Scientist: One aspartate on a target strand meets three consecutive residues of an antibody loop. It belongs to a gammaproteobacterial Regulator of ribonuclease activity B domain-containing protein.

The target sequence is: MTFPNDETGQILAEMQDAGIDLSIIHPVVFFQLFEKKEQAQAMADYLAEHAPEMELVIHPDETPNVWDLDCTVKMLPCYDAIVAQEAQLEQLAAKYNGYNDGWGMEA

The starting antibody Fv is: VH: QVQLVQSGAEVKKPGASVKVSCKGSGYTFTDYVIHWVRQAPGQRLEWIGEIYPGNGNTKYNQKFKGRVTLTVDISASTAYMELSSLRSEDTAVYYCARLSPRYGLDIWGQGTLVTVSS VL: DVVMTQSPLSLPVTPGEPASISCRSSQSFGFIGRKHYFNWYLQKPGQSPQLLIYGVSNRFSGVPDRFSGSGSGTDFTLKISRVEAEDVGVYYCMQRREGTVTFGQGTKVEIK

Backbone model:
């Protein structure tokens, strides 16, 4: 399977080359960054109500005064689904003064 | 406006020490990590270390073998880099830079030339 | 012990033509595409470095839209769609991870 030559496509290609089975459900994590814990918590509270299937973890970043919100979704890790989910979370994070920091998968 | 202003050029002999200052203004000094980076003539940028003025925590590039000490004076909104046991290869322009959570190293000082010659 | 390798190291260009600079990290981050740890900087002659691209692909304030960044994992690219005389200088990629900062060797862009 070939992937677009962009950030998401390159990660998927690396997974495929490593022998990861992309045809099954995987826990996919989406990263959001905030400069205040209260902002991360507000987004997490919204997601807990409107997307209760997501696993949400708030933790301090390595950078002082930065807070991570890790949003984990069990999904088929196909290109279109990941792009759509990342875009949705990016739009939501912006409402809480956060910003998108990409996605990943522990395999 | 947000800026970092560094102390002036220094000429030192081998074996001496130098202390470069970096004064921050236009922002809350204790909220941002300060990085130190140097550039020898014609060479790449080389990371020296970082200090968080909020708690004084430091991290250092191992290359400097404990020859570098980073400190801050919060009341003066000033960071310091002291490099000891100077060698001729320490001749470089030394920069401080502020780490923004969103943008990375977004504000750089003007640089301080340190010349080590016998 | 991360090494950032830029290519090319010297890039003479004709004004109005495109330019492309690659940066490769010696260490993969696995399948984690965190963005805020990777930046591009431009050092114009006689000046301090200035932030150009943050978070892999975002232009910093005041940076013209002829500059674009892309990449993930170990491979990153800076493109200039149409080089102008003011774009001369040395371009550095930078990665910040686990308490260390690593710069590439630099790519000197100059008008031929």
């Amino acid at each position: 399977m070939t992937f677009p030559n962009d950030e998401t496509g390159q990660i998927l290609a690396e997974m495929q080359d490593a022998g990861i089975d992309l045809s099954i459900i995987h826990p996919v994590v989406f990263f959001q960054l905030f400069e205040k814990k209260e902002q991360a918590q507000a987004m997490a509270d919204y997601l807990a109500e409107h997307a209760p299937e997501m696993e949400l973890v708030i933790h301090p970043d390595e950078t002082p005064n930065v807070w991570d919100l890790d949003c984990t979704v069990k999904m088929l890790p196909c290109y279109d689904a990941i792009v759509a989910q990342e875009a949705q979370l990016e739009q939501l994070a912006a409402k809480y003064n956060g910003y998108n920091d990409g996605w990943g998968m522990e395999a | 406006q947000v800026q970092l202003v560094q102390s002036g050029a220094e000429v030192k002999k081998p074996g001496a020490s130098v202390k470069v200052s970096c004064k921050g203004s236009g922002y809350t000094f204790t909220d941002y990590v300060i990085h130190w980076v140097r550039q020898a003539p014609g060479q790449r940028l080389e990371w020296i270390g970082e200090i968080y003025p909020g708690n004084g925590n430091t991290k250092y590039n191992q290359k400097f073998k404990g020859r570098v000490t980073l400190t801050v004076d919060i009341s003066a909104s000033t960071a310091y880099m002291e490099l000891s046991s100077l060698r001729s290869e320490d001749t470089a322009v030394y920069y401080c830079a502020r780490l923004s959570p969103r943008y990375g190293l977004d504000i750089w000082g003007q640089g301080t030339l340190v010349t080590v010659s016998s | 012990d991360v090494v950032m390798t830029q290519s090319p190291l010297s890039l003479p260009v004709t004004p109005g033509e495109p330019a492309s600079i690659s940066c490769r990290s010696s260490q993969s981050f696995g399948f984690i595409g965190r963005k805020h740890y990777f930046n591009w900087y431009l050092q114009k002659p006689g000046q301090s470095p200035q932030l150009l691209i943050y978070g892999v692909s975002n232009r910093f304030s005041g940076v013209p839209d002829r500059f674009s960044g892309s990449g993930s994992g170990t491979d990153f690219t800076l493109k200039i769609s149409r080089v102008e005389a003011e774009d001369v200088g040395v371009y550095y990629c930078m990665q910040r991870r686990e308490g260390t900062v690593t710069f590439g060797q630099g790519t000197k862009v100059e008008i031929k």

Colleague: That is Asp101. Target residues take no prefix, antibody residues take HC or LC for heavy or light chain, and numbering is sequential along each chain. None of these antibodies has been made or assayed, so structures and outcomes alike are predictions. The best design so far is our template.

Scientist: What happens with tyrosine in place of HC Arg102, isoleucine in place of LC Phe31 and serine in place of LC His36?

Colleague: HC Arg102 rests on Tyr99, LC Phe31 fills a pocket around Met15 and Ile20, and LC His36 hydrogen-bonds to Asp101. The mutant ranks far lower. Its placement is too uncertain to explain why.

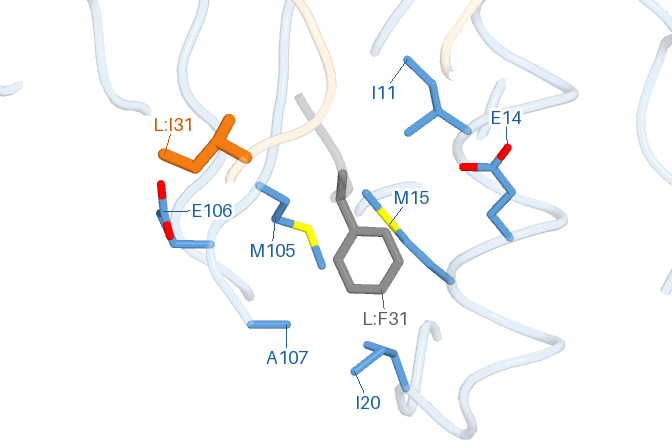
Isoleucine in place of LC Phe31 is overlaid on the earlier pose near Met15 and Ile20, with the old side chain gray, the new orange and target residues blue. Throughout, dashed lines are the polar contacts of just the one model drawn; the description keeps to bonds found in a majority of the models.

Scientist: And glutamine in place of LC Gly33?

Colleague: The glycine makes a backbone hydrogen bond with Trp103. The mutation is predicted to be helpful and joins the template. Glutamine only grazes Ile11 and Asp101 through Trp103, so the contacts leave the gain unexplained.

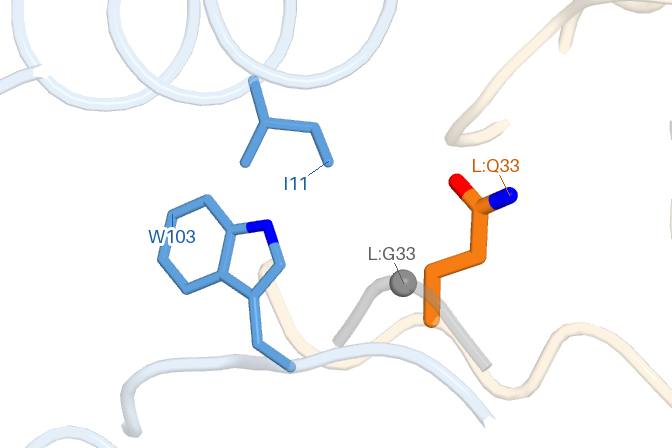
Glutamine in place of LC Gly33 appears with Ile11 and Trp103.

Scientist: What about leucine in place of LC Arg34, asparagine in place of LC His36 and lysine in place of LC Gly99?

Colleague: The arginine forms salt bridges with Asp61, Asp68 and Asp101, the histidine touches Leu33 and Asp101, and the glycine backbone bonds to Glu62. The modelled interface deteriorates sharply. Asparagine still bonds to Asp101 and lysine touches Glu62, but leucine keeps only the contact with target Phe31. Losing the salt bridges probably contributes.

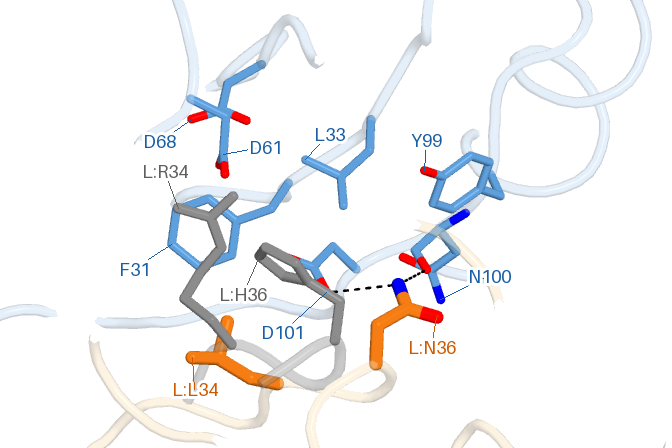
Leucine in place of LC Arg34 and asparagine in place of LC His36 appear with Asp61, Asp68 and Asp101.

Scientist: And leucine in place of LC Lys35?

Colleague: The lysine pairs with Glu86, and its backbone bonds to Asp101. This mutant ranks higher and becomes the template. Leucine keeps the backbone bonds and adds packing against Asn100, suggesting the charge is dispensable.

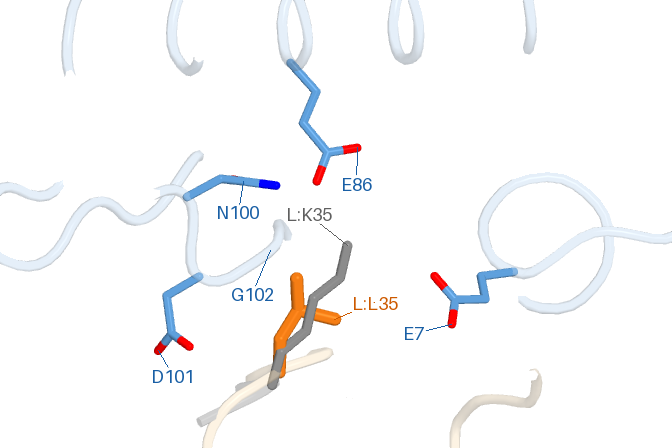
Leucine in place of LC Lys35 appears with Glu86, Asn100 and Asp101.

Scientist: How about leucine in place of LC Phe31, tryptophan in place of LC Leu35 and lysine in place of LC His36?

Colleague: The first occupies the Met15 pocket, and the others lie against Asp101. The modelled interaction gets weaker. Tryptophan reaches Glu7 and Ile11 and lysine pairs with Asp61, but leucine loses Glu14, perhaps filling the pocket less well.

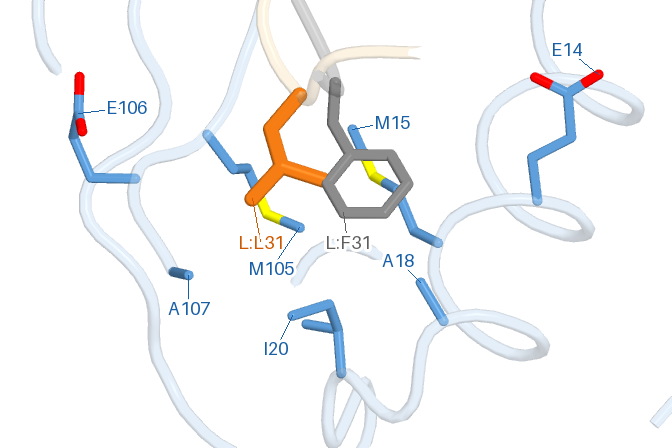
Leucine in place of LC Phe31 appears with Glu14, Met15 and Ile20.

Scientist: What of tryptophan in place of HC Tyr52, tyrosine in place of LC Phe31 and aspartate in place of LC Ser57?

Colleague: HC Tyr52 bonds to Asn65, LC Phe31 sits in its pocket, and LC Ser57 brushes Glu7. The combination is predicted to be very harmful. Tyrosine keeps the pocket contacts, but the tryptophan loses the Asn65 bond and the aspartate probably repels Glu7.

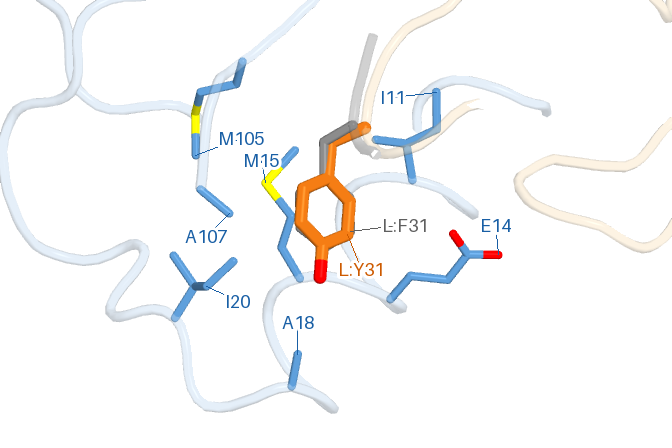
Tyrosine in place of LC Phe31 appears with Ile11, Met15 and Ile20.

Scientist: And proline in place of HC Arg102, lysine in place of LC Ile32 and isoleucine in place of LC Val56?

Colleague: The arginine touches Tyr99, the isoleucine target Phe31 and Gly104, and the valine Glu7. The modelled interface improves, and all three enter the template. Proline retains Tyr99, while the new isoleucine hardly meets Glu7. Lysine lies along Val29, Gly104 and Met105 and pairs with Glu106, a plausible but unisolated source of the gain.

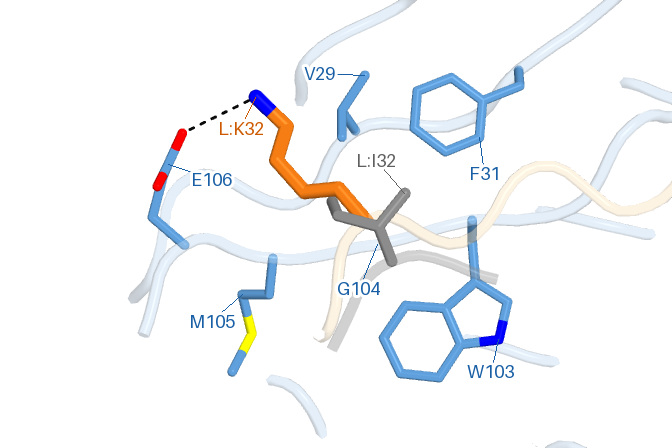
Lysine in place of LC Ile32 appears with Val29 and Glu106.

Scientist: What about methionine in place of LC Phe31, lysine in place of LC Tyr37 and histidine in place of LC Arg97?

Colleague: The phenylalanine touches Glu14, Met15, Ala18 and Ile20, the tyrosine bonds to Asp61, and the arginine skims Glu62. The mutant ranks lower. Lysine pairs with Glu62, but histidine makes no lasting contact and methionine loses Glu14 and Ala18, possibly because it lacks the ring's breadth.

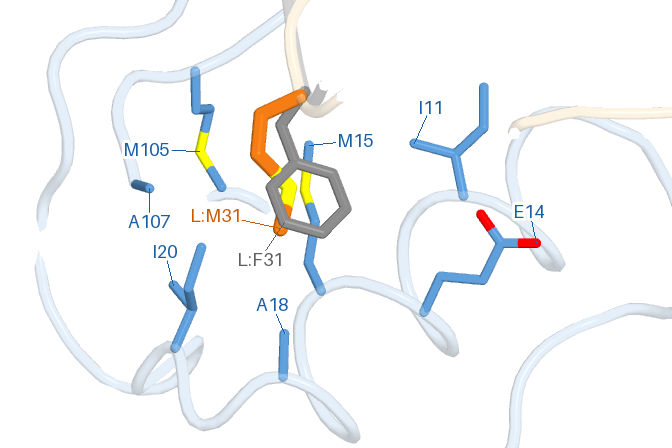
Methionine in place of LC Phe31 appears with Glu14, Met15 and Ala18.

Scientist: And glutamine in place of HC Leu99, isoleucine in place of LC Phe31 and asparagine in place of LC Arg34?

Colleague: HC Leu99 grazes Thr63, LC Phe31 fills the pocket, and LC Arg34 now pairs with Asp68 and Asp70. The modelled interaction gets much weaker. New hydrogen bonds to Thr63 and Asp101 apparently cannot offset the lost salt bridges and pocket contacts.

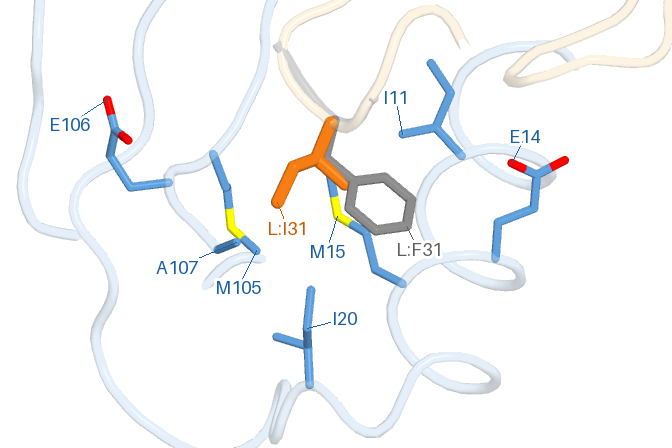
Isoleucine in place of LC Phe31 appears with Met15, Met105 and Ala107.

Scientist: How about alanine in place of HC Asp31, tryptophan in place of LC Arg34 and asparagine in place of LC Glu98?

Colleague: The two acidic residues bond through their backbones to Asn65 and Glu62 respectively, while the arginine holds its aspartates. This mutant ranks far lower. The antibody shifts, alanine bonding to Asn5, asparagine brushing Asp101 and tryptophan finding no stable partner. A bulky neutral ring likely suits that acidic patch poorly.

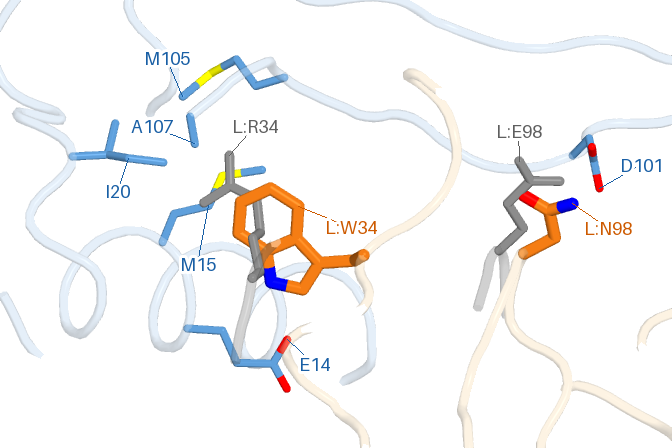
Tryptophan in place of LC Arg34 and asparagine in place of LC Glu98 appear with Met15 and Asp101, the old binder overlaid on the new pose.

Scientist: What of tyrosine in place of LC Lys32, and asparagine in place of both LC Ile56 and LC Arg97?

Colleague: The lysine pairs with Glu106, while the others skim Glu7 and Glu62. The modelled interface deteriorates badly. LC Asn56 bonds to Glu7 and LC Asn97 has no steady partner. Tyrosine still touches Val29 but gives up Glu106, which may be the main cost.

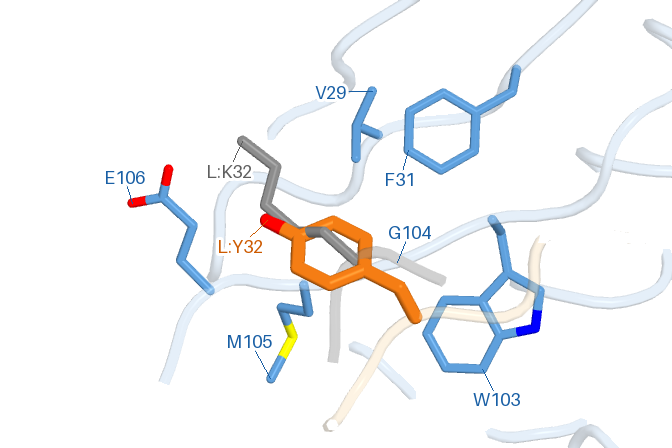
Tyrosine in place of LC Lys32 appears with Val29, Gly104 and Glu106.

Scientist: And alanine in place of HC Val33, arginine in place of HC Tyr103 and methionine in place of LC Phe31?

Colleague: The valine rests on Pro64, the tyrosine grazes Tyr99, and the phenylalanine occupies the pocket. Together the mutations are predicted to be very harmful. Alanine and arginine make only glancing contacts, and methionine packs against Met15 alone, again suggesting an underfilled pocket.

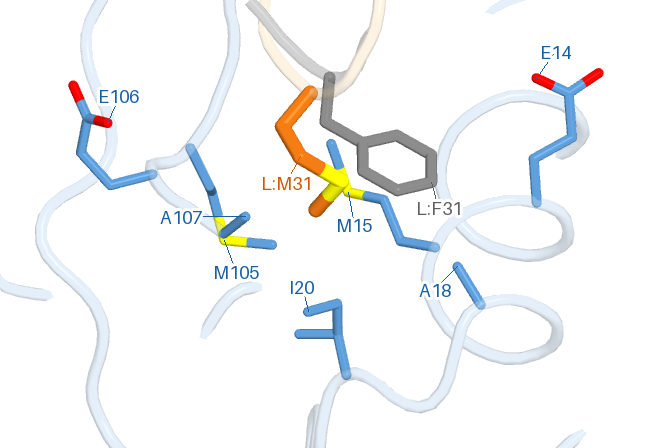
Methionine in place of LC Phe31 appears with Met15, Ala18 and Ile20.

Scientist: What about alanine in place of HC Val33, phenylalanine in place of HC Tyr52 and leucine in place of LC Tyr37?

Colleague: Both HC residues touch Pro64, and LC Tyr37 bonds to Asp61. The modelled interaction gets stronger, making this the template. Alanine eases off Pro64, HC Glu50 meets it, phenylalanine keeps Pro64 and Asn65, and leucine lies against Glu62. That target loop may fit better, though no single mutation can claim the credit.

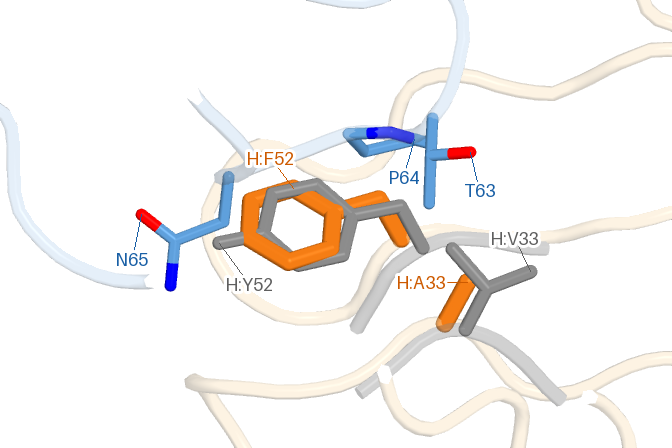
Phenylalanine in place of HC Tyr52 and alanine in place of HC Val33 appear with Thr63, Pro64 and Asn65.

Scientist: And proline in place of LC Arg34?

Colleague: The arginine lies on target Phe31 and pairs with Asp68 and Asp70. The mutant ranks lower. Proline merely brushes target Phe31 and Asp101. As a lone mutation, it supports the inference that reach and positive charge matter here.

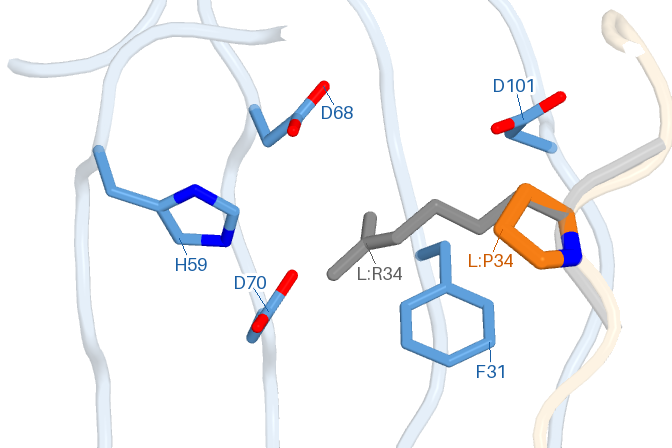
Proline in place of LC Arg34 appears with target Phe31, Asp68 and Asp70.

Scientist: How about tyrosine in place of HC Pro102, threonine in place of LC Lys32 and leucine in place of LC Gln33?

Colleague: The proline touches Tyr99, the lysine pairs with Glu106, and the glutamine skims the Trp103 strand. The modelled interface deteriorates greatly. Tyrosine retains Tyr99 and leucine gains Glu7, Ile11 and a backbone bond to Trp103, but threonine loses Val29, Met105 and Glu106, a likely cost.

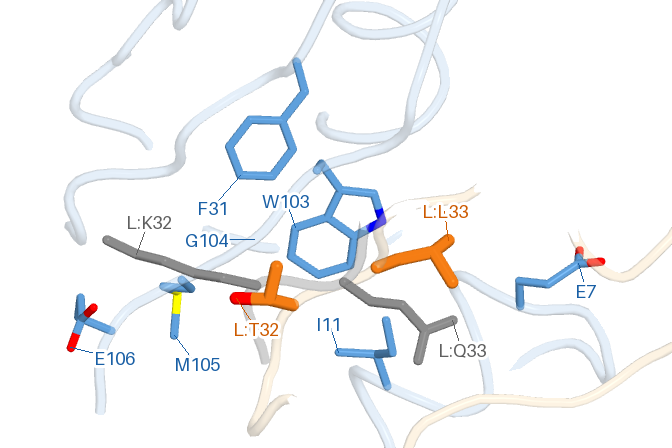
Threonine in place of LC Lys32 and leucine in place of LC Gln33 appear with Ile11, Trp103 and Glu106.

Scientist: Which design comes out best?

Colleague: The current template, which ranks far higher than the start. It carries HC Ala33, HC Phe52, HC Pro102, LC Lys32, LC Gln33, LC Leu35, LC Leu37 and LC Ile56, and its interface is predicted with confidence.

Its sequence is: VH: QVQLVQSGAEVKKPGASVKVSCKGSGYTFTDYAIHWVRQAPGQRLEWIGEIFPGNGNTKYNQKFKGRVTLTVDISASTAYMELSSLRSEDTAVYYCARLSPPYGLDIWGQGTLVTVSS VL: DVVMTQSPLSLPVTPGEPASISCRSSQSFGFKQRLHLFNWYLQKPGQSPQLLIYGISNRFSGVPDRFSGSGSGTDFTLKISRVEAEDVGVYYCMQRREGTVTFGQGTKVEIK

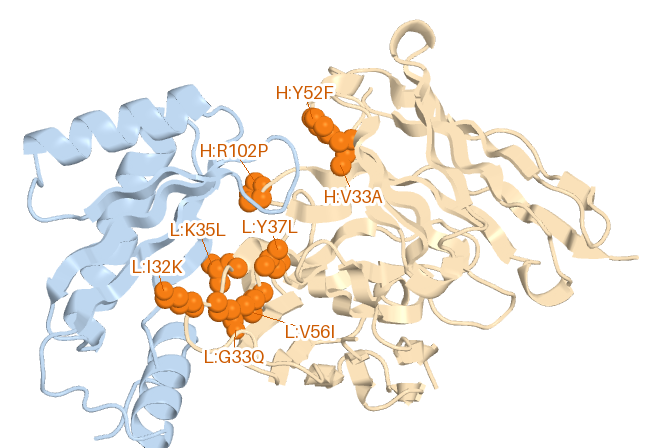
The whole complex shows the target in pale blue, the binder in pale orange and the changed side chains as orange spheres.

Scientist: So what does this target want from a binder?

Colleague: The predictions favor a first LC binding loop whose backbone bonds to Asp101 and Met105. They favor phenylalanine at LC 31 for the Met15 pocket, lysine at LC 32 for Glu106, arginine at LC 34 for the aspartate cluster, and histidine at LC 36 beside Asp101. Of those four, only the arginine has support from a lone mutation. Single mutations also favor glutamine at LC 33 and leucine at LC 35. Nonpolar side chains appear to suit the loop from Glu62 to Asn65.

They argue against replacing the pocket phenylalanine, removing the positive charge at LC 32 or LC 34 and, more tentatively, putting an acidic side chain beside Glu7.